Engineer: The surface our nanobody covers is a mostly helical patch, with some loop and strand residues, on a nuclear transport factor 2 family protein from Dechloromonas agitata.

The target is: MPDQPTTRFNPEAQSLWDHVTHRWSLARDHDAAAIRPLLHPASVGWDMNSPLPHDREAAVQSVAGDSPRVIEHALKPLSVRVYDHSVGVAHDTYTATRGAEGSGARQITGKWSEVYLGRKGTWLMINVSGKPDVDAERERNP

The starting nanobody is: QVQLQESGGGLVQPGGSLRLSCAASGTTISNNIMGWYRQAPGKERELVASIYSNGNAYYAESVEGRFTISRDNVKNTLYLQMNSLKPEDTAMYYCRDYDTRSWGQGTQVTVSS

Folding the sequences together gives this model.
Amino acid sequence: MPDQPTTRFNPEAQSLWDHVTHRWSLARDHDAAAIRPLLHPASVGWDMNSPLPHDREAAVQSVAGDSPRVIEHALKPLSVRVYDHSVGVAHDTYTATRGAEGSGARQITGKWSEVYLGRKGTWLMINVSGKPDVDAERERNP
Amino acid sequence: QVQLQESGGGLVQPGGSLRLSCAASGTTISNNIMGWYRQAPGKERELVASIYSNGNAYYAESVEGRFTISRDNVKNTLYLQMNSLKPEDTAMYYCRDYDTRSWGQGTQVTVSS
């Protein structure tokens, strides 16, 4: 694989970013069972196409849902910060290419804000909010 | 074709140690996100440990301080060193390569007196 650009973070921020990257790979693979323990029991998410935030179980079900196979994905950090060794905040874009290989592939990009609690050697997501960017899809398919 | 082959499982007494290996072929694992999962009878499969492309590792709370994930890039092999084993660690253990989306066939670990 070609080398990816590496964003330099201090060790705590890098720990958070590695975890965020791992969580998105699990989501790409629809691995709901592996996602569940990464979410705080009281976690709240918000897909901003929906009028209401959702709880942990809705997030887990969303990962398990029927969506087209993801051919490839890319995650780009916009800001990654750790506060008081205990609260992590990541802002990122997530792009996924889905659907049939070749001429049927479709790329969708979303912008996300993610909040985590740090605990001994792990991170637990407490909030994620964001929205897929429908304009990116339109620009790719004039 | 990517193949992952686990080995090193077996029967061990509580407090004992085992080292699991996952030999990879058809891919080079040095820059991949790799992981170990386990599944006990009647339970959901659970993530145990992951090693990221930069070498940082993540562990489930239940194994933190007892298990160590590592890899040998020359041998193209992922490892899980399991110390201070408990009966609750009894499960089938699986290797995962997140970049190629591949699973191994599993190796059984049984901890009992």

Numbering sequentially along each chain, how do they meet?

Analyst: All structures and outcomes here come from computation, with nothing measured experimentally. The binder's CDR2 loop faces target D18, H19 and H22, while CDR3 reaches target H22, L26, R28, D29 and V70.

Engineer: The starting design is our baseline. What does Y52G+Y98R+R101K do?

Analyst: It is predicted to be damaging. In the baseline, binder Y52 lies against target D18, H19 and H22, Y98 against H22 and L26, and R101 pairs with D29. The variant cannot be placed reliably, so its contacts are unknown and no single mutation takes the blame.

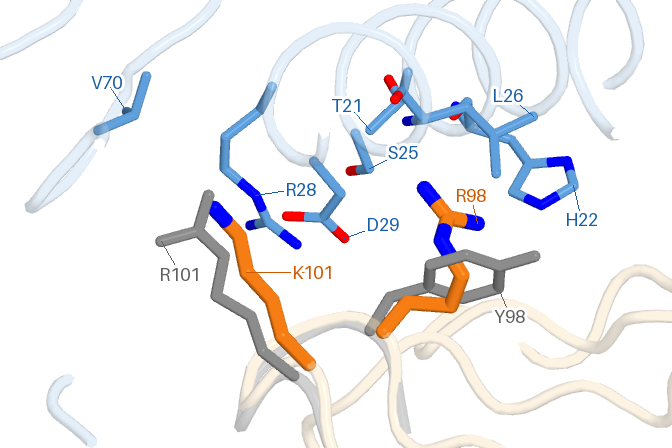
Y98R+R101K overlaid on the earlier pose near target H22, L26 and D29, with old side chains gray, new ones orange and target residues blue. These views use one predicted model apiece and draw its polar contacts as dashes; only those that persist from model to model count as bonds in the text.

Engineer: How about S50D+Y58T+R101Y?

Analyst: That is expected to reduce affinity. It replaces the binder side chains that hydrogen-bond to target H22, rest against H19 and form a salt bridge with D29. No dependable binding mode emerges, though making the binder more negative may suit this acid-bearing patch poorly.

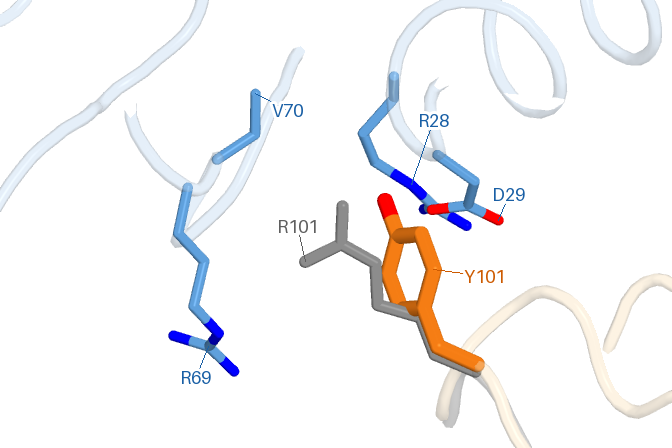
R101Y overlaid on the earlier pose near target R28, D29, R69 and V70.

Engineer: And Y58L+R96I+Y98L?

Analyst: This round is also predicted to be damaging. Aliphatic side chains cannot reproduce binder R96's salt bridge to target D29 or Y98's hydrogen bond to target H22. Those losses may matter, but the variant's placement is uncertain.

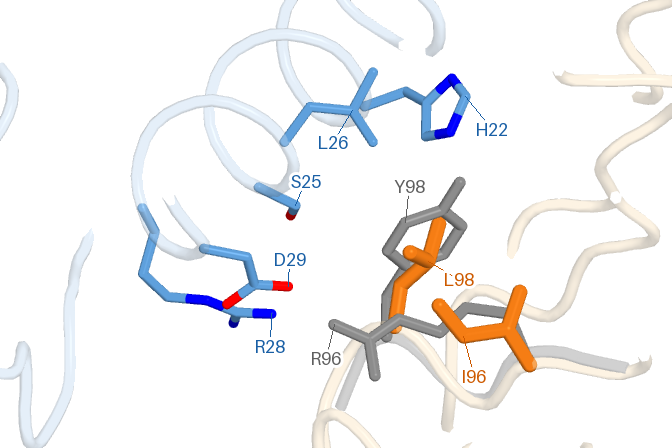
R96I+Y98L overlaid on the earlier pose near target H22, L26 and D29.

Engineer: What does Y58G do alone?

Analyst: Reduced affinity is expected. Glycine removes the CDR2 ring that leans on target H19, and the binder has no clear position afterward. Lost packing or a looser backbone could be responsible.

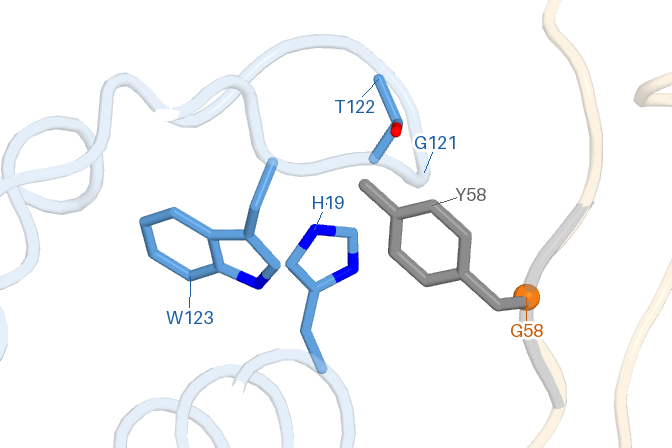
Y58G overlaid on the earlier pose near target H19, G121, T122 and W123.

Engineer: What about N54A?

Analyst: It is predicted to be advantageous and becomes the baseline. This CDR2 asparagine hydrogen-bonds to target D18, whereas alanine only grazes it. The contacts do not explain the gain.

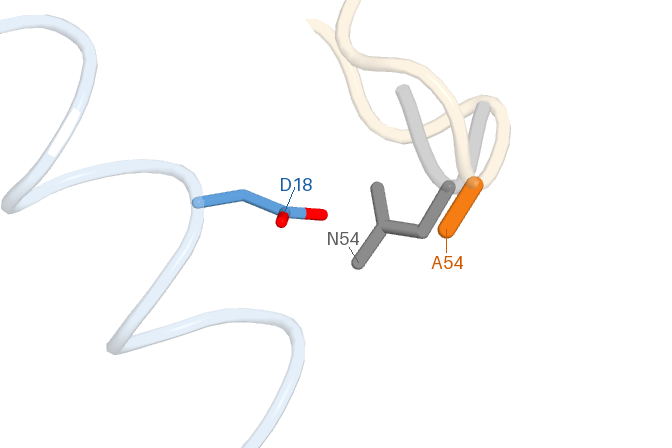
N54A beside target D18, with the old binder overlaid on the new pose.

Engineer: From there, what does A54I+R96K+Y98F do?

Analyst: It is expected to enhance affinity, and all three mutations carry forward. Binder I54 reaches target Q14, and K96 keeps the salt bridge to D29 without arginine's closeness to the positive target R28. Binder F98 gives up the hydrogen bond to target H22 but retains the packing against H22 and L26 and the backbone bond to R28. Framework Y37 also settles against target D31. Added packing and less repulsion are plausible reasons, though the contributions cannot be separated.

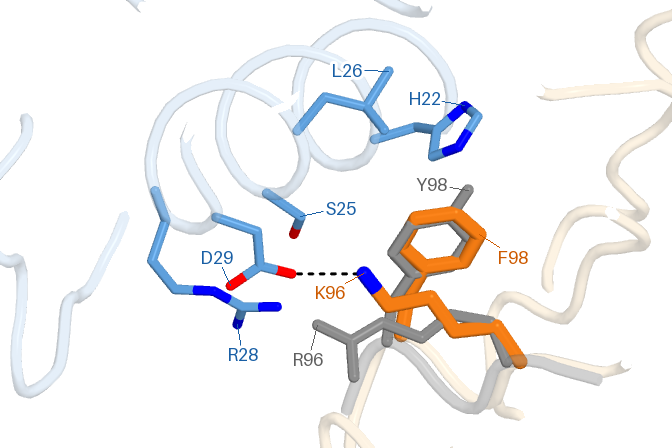
R96K+Y98F beside target H22, L26, R28 and D29.

Engineer: What happens with I54S?

Analyst: This is predicted to be strongly advantageous, giving a new baseline. Serine stays against target Q14 and adds a hydrogen bond to D18, although binder Y37 and Y52 lose their packing with target D31 and H19, respectively. Since the original asparagine also bonds to D18, the benefit may come from a small polar group that engages both Q14 and D18.

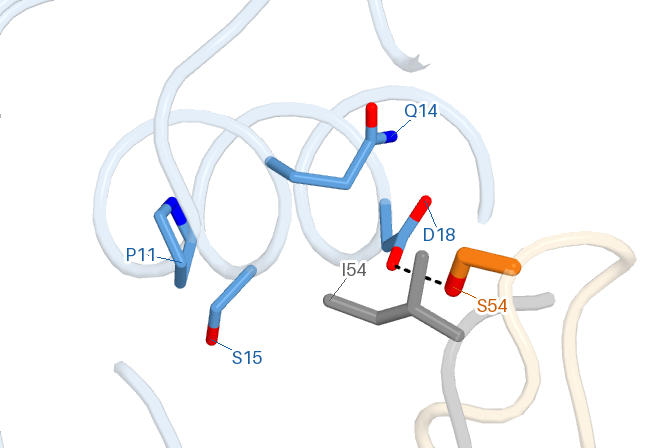
I54S beside target P11, Q14, S15 and D18.

Engineer: And F98S, in CDR3?

Analyst: That mutation is expected to reduce affinity. Serine keeps the backbone bond to target R28 and adds another hydrogen bond there, but the ring's contacts with H22 and L26 disappear. Binder S50 also stops packing against H22. The extra bond apparently cannot make up for the buried surface lost.

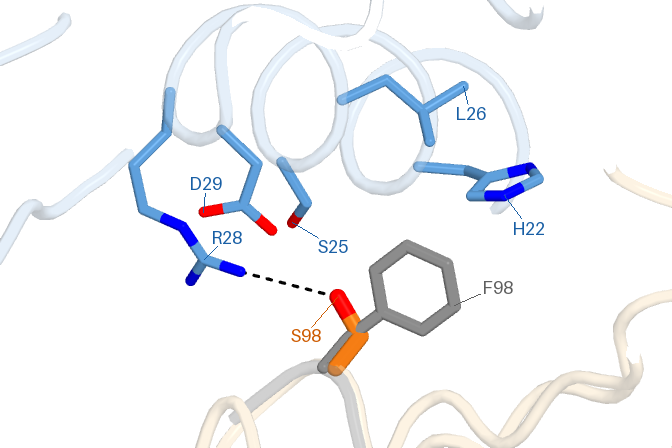
F98S beside target H22, L26 and R28.

Engineer: How does Y52A fare?

Analyst: It is predicted to be damaging. Binder Y52 lies against target D18 and H22 and hydrogen-bonds to H22, while alanine retains only the D18 contact. Reaching the histidine seems to be what makes tyrosine useful here.

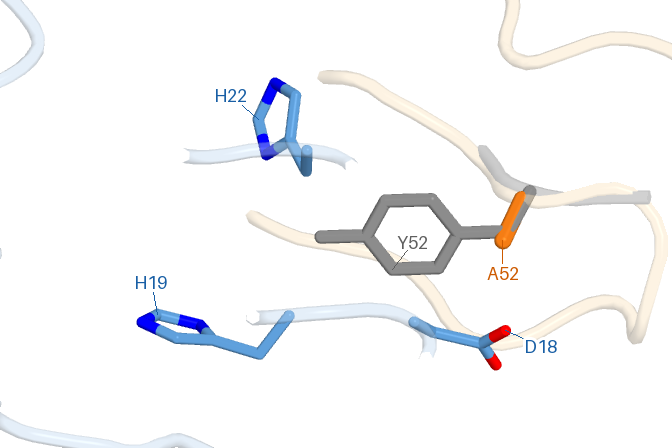
Y52A beside target D18, H19 and H22.

Engineer: What about R101H?

Analyst: A large reduction in affinity is expected. The CDR3 arginine runs along target R28 despite their like charges, forms a salt bridge with D29 and hydrogen-bonds to the V70 backbone. Histidine is shorter and mostly neutral, so it probably cannot do the same, though the variant's pose is unresolved.

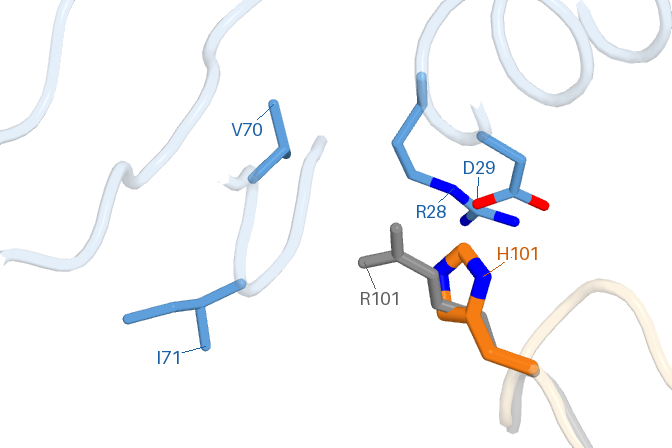
R101H overlaid on the earlier pose near target R28, D29 and V70.

Engineer: Back in CDR2, what does S50I do?

Analyst: It is predicted to be severely damaging. Isoleucine still touches target H22 but lacks serine's hydrogen bond to it. Binder I33 and Y58 lose contact with H22, and L47 with target L26, while Y52 and Y58 pick up target H19 and T122, respectively. The branched side chain seems to disturb the fit around H22.

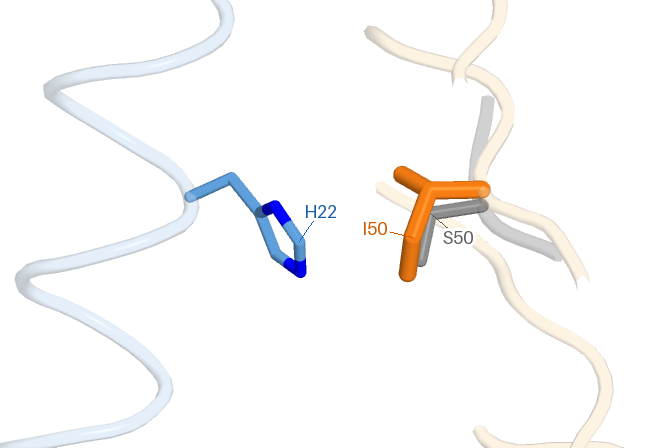
S50I beside target H22.

Engineer: And S54A+N56G+F98Y?

Analyst: Together they are expected to reduce affinity sharply. Binder positions 54 and 56 both lose hydrogen bonds to target D18: alanine merely brushes Q14 and D18, and glycine makes no lasting contact. Binder Y98 regains its bond to target H22, and Y52 and I33 gain contacts with target H19 and T21, respectively. The losses at D18 may outweigh these gains, but the round isolates no mutation.

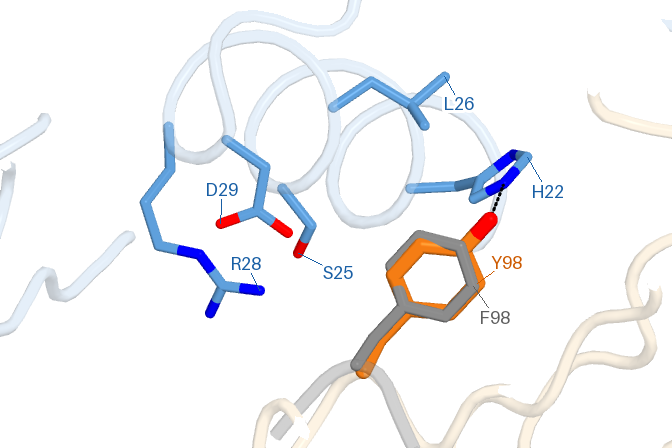
F98Y beside target H22, L26 and R28.

Engineer: What does R101K do by itself?

Analyst: It is predicted to be highly damaging. Lysine remains beside target R28, but loses the D29 salt bridge and bonds to the backbone of I71 instead of V70. Positive charge alone appears insufficient, perhaps because only arginine's broad tip spans D29 and V70.

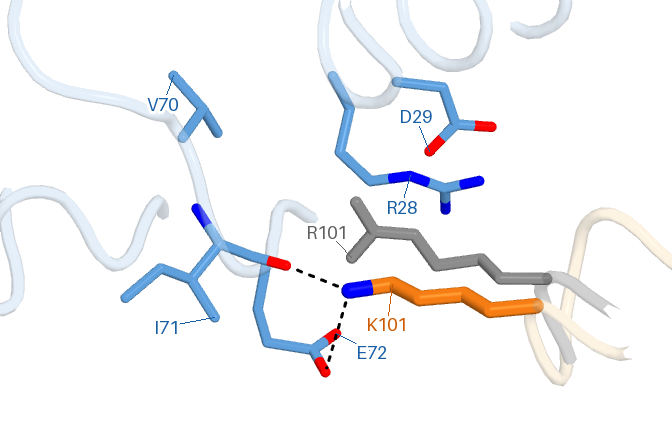
R101K beside target R28, D29, V70 and I71.

Engineer: And R101Q?

Analyst: Greatly reduced affinity is expected. Glutamine would avoid repelling target R28, but cannot form arginine's salt bridge with D29. With no trustworthy placement for the variant, that explanation is tentative.

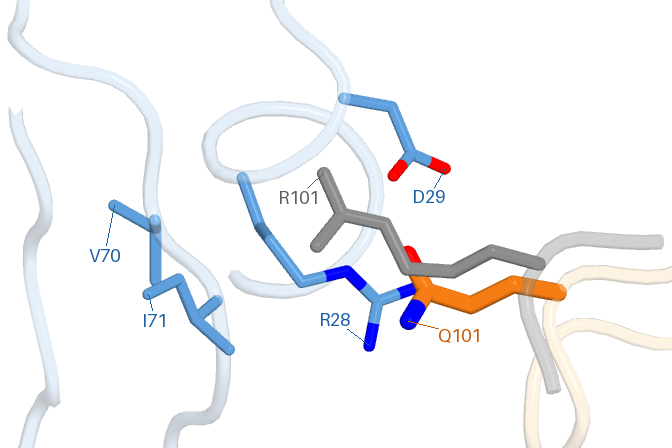
R101Q beside target R28, D29, V70 and I71.

Engineer: How about Y52R+S54N+Y58W?

Analyst: The combination is predicted to be very damaging. In the baseline, binder Y52 engages target D18 and H22, S54 meets Q14 and D18, and Y58 now rests against H22 and L38. Longer or bulkier replacements may crowd this face, but their contacts cannot be assigned.

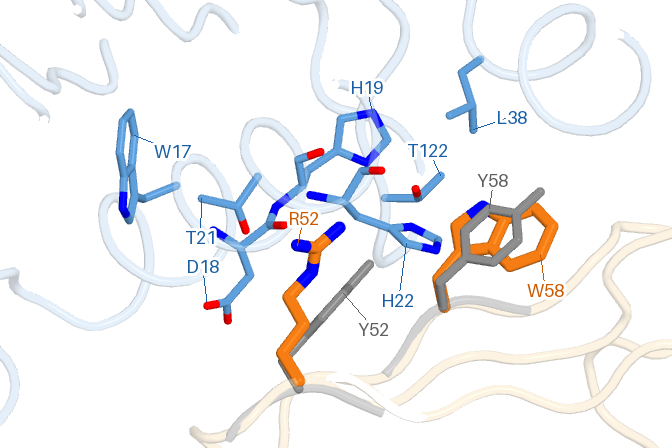
Y52R+Y58W overlaid on the earlier pose near target D18, H19, H22 and L38.

Engineer: Which design comes out best overall?

Analyst: The one carrying N54S+R96K+Y98F, which is expected to enhance affinity greatly over the start and has a confidently modelled interface.

Its sequence is: QVQLQESGGGLVQPGGSLRLSCAASGTTISNNIMGWYRQAPGKERELVASIYSSGNAYYAESVEGRFTISRDNVKNTLYLQMNSLKPEDTAMYYCKDFDTRSWGQGTQVTVSS

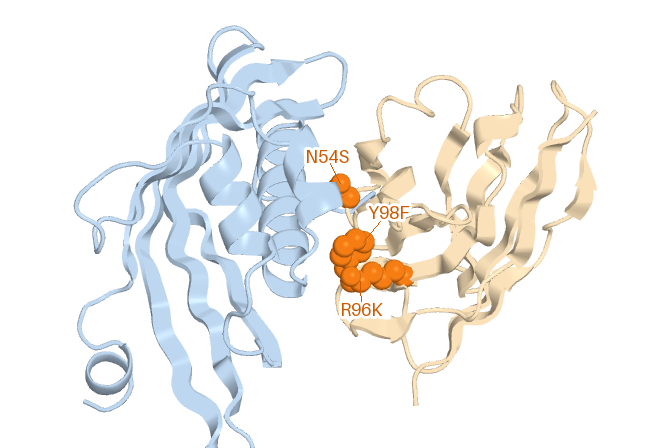
The whole final complex, with the target pale blue, the binder pale orange and side chains that differ from the start as orange spheres.

Engineer: So what does this target want from a binder?

Analyst: The predictions favor surrounding target H22 with aromatic rings at binder Y52, Y58 and F98, plus a small hydrogen-bonding serine at 50. F98 also covers target L26. Target D18 takes hydrogen bonds from binder S54 and N56, with the clearer evidence for serine. Target D29 pairs with binder K96 and R101, and at 101 arginine is strongly preferred to lysine, histidine or glutamine. Binder I33, Y37 and L47 supply supporting contacts, though no round varies them.

The predictions argue against shrinking the rings at 52, 58 or 98 to small residues, putting a branched hydrophobic side chain at 50, or replacing R101, even with another positive residue.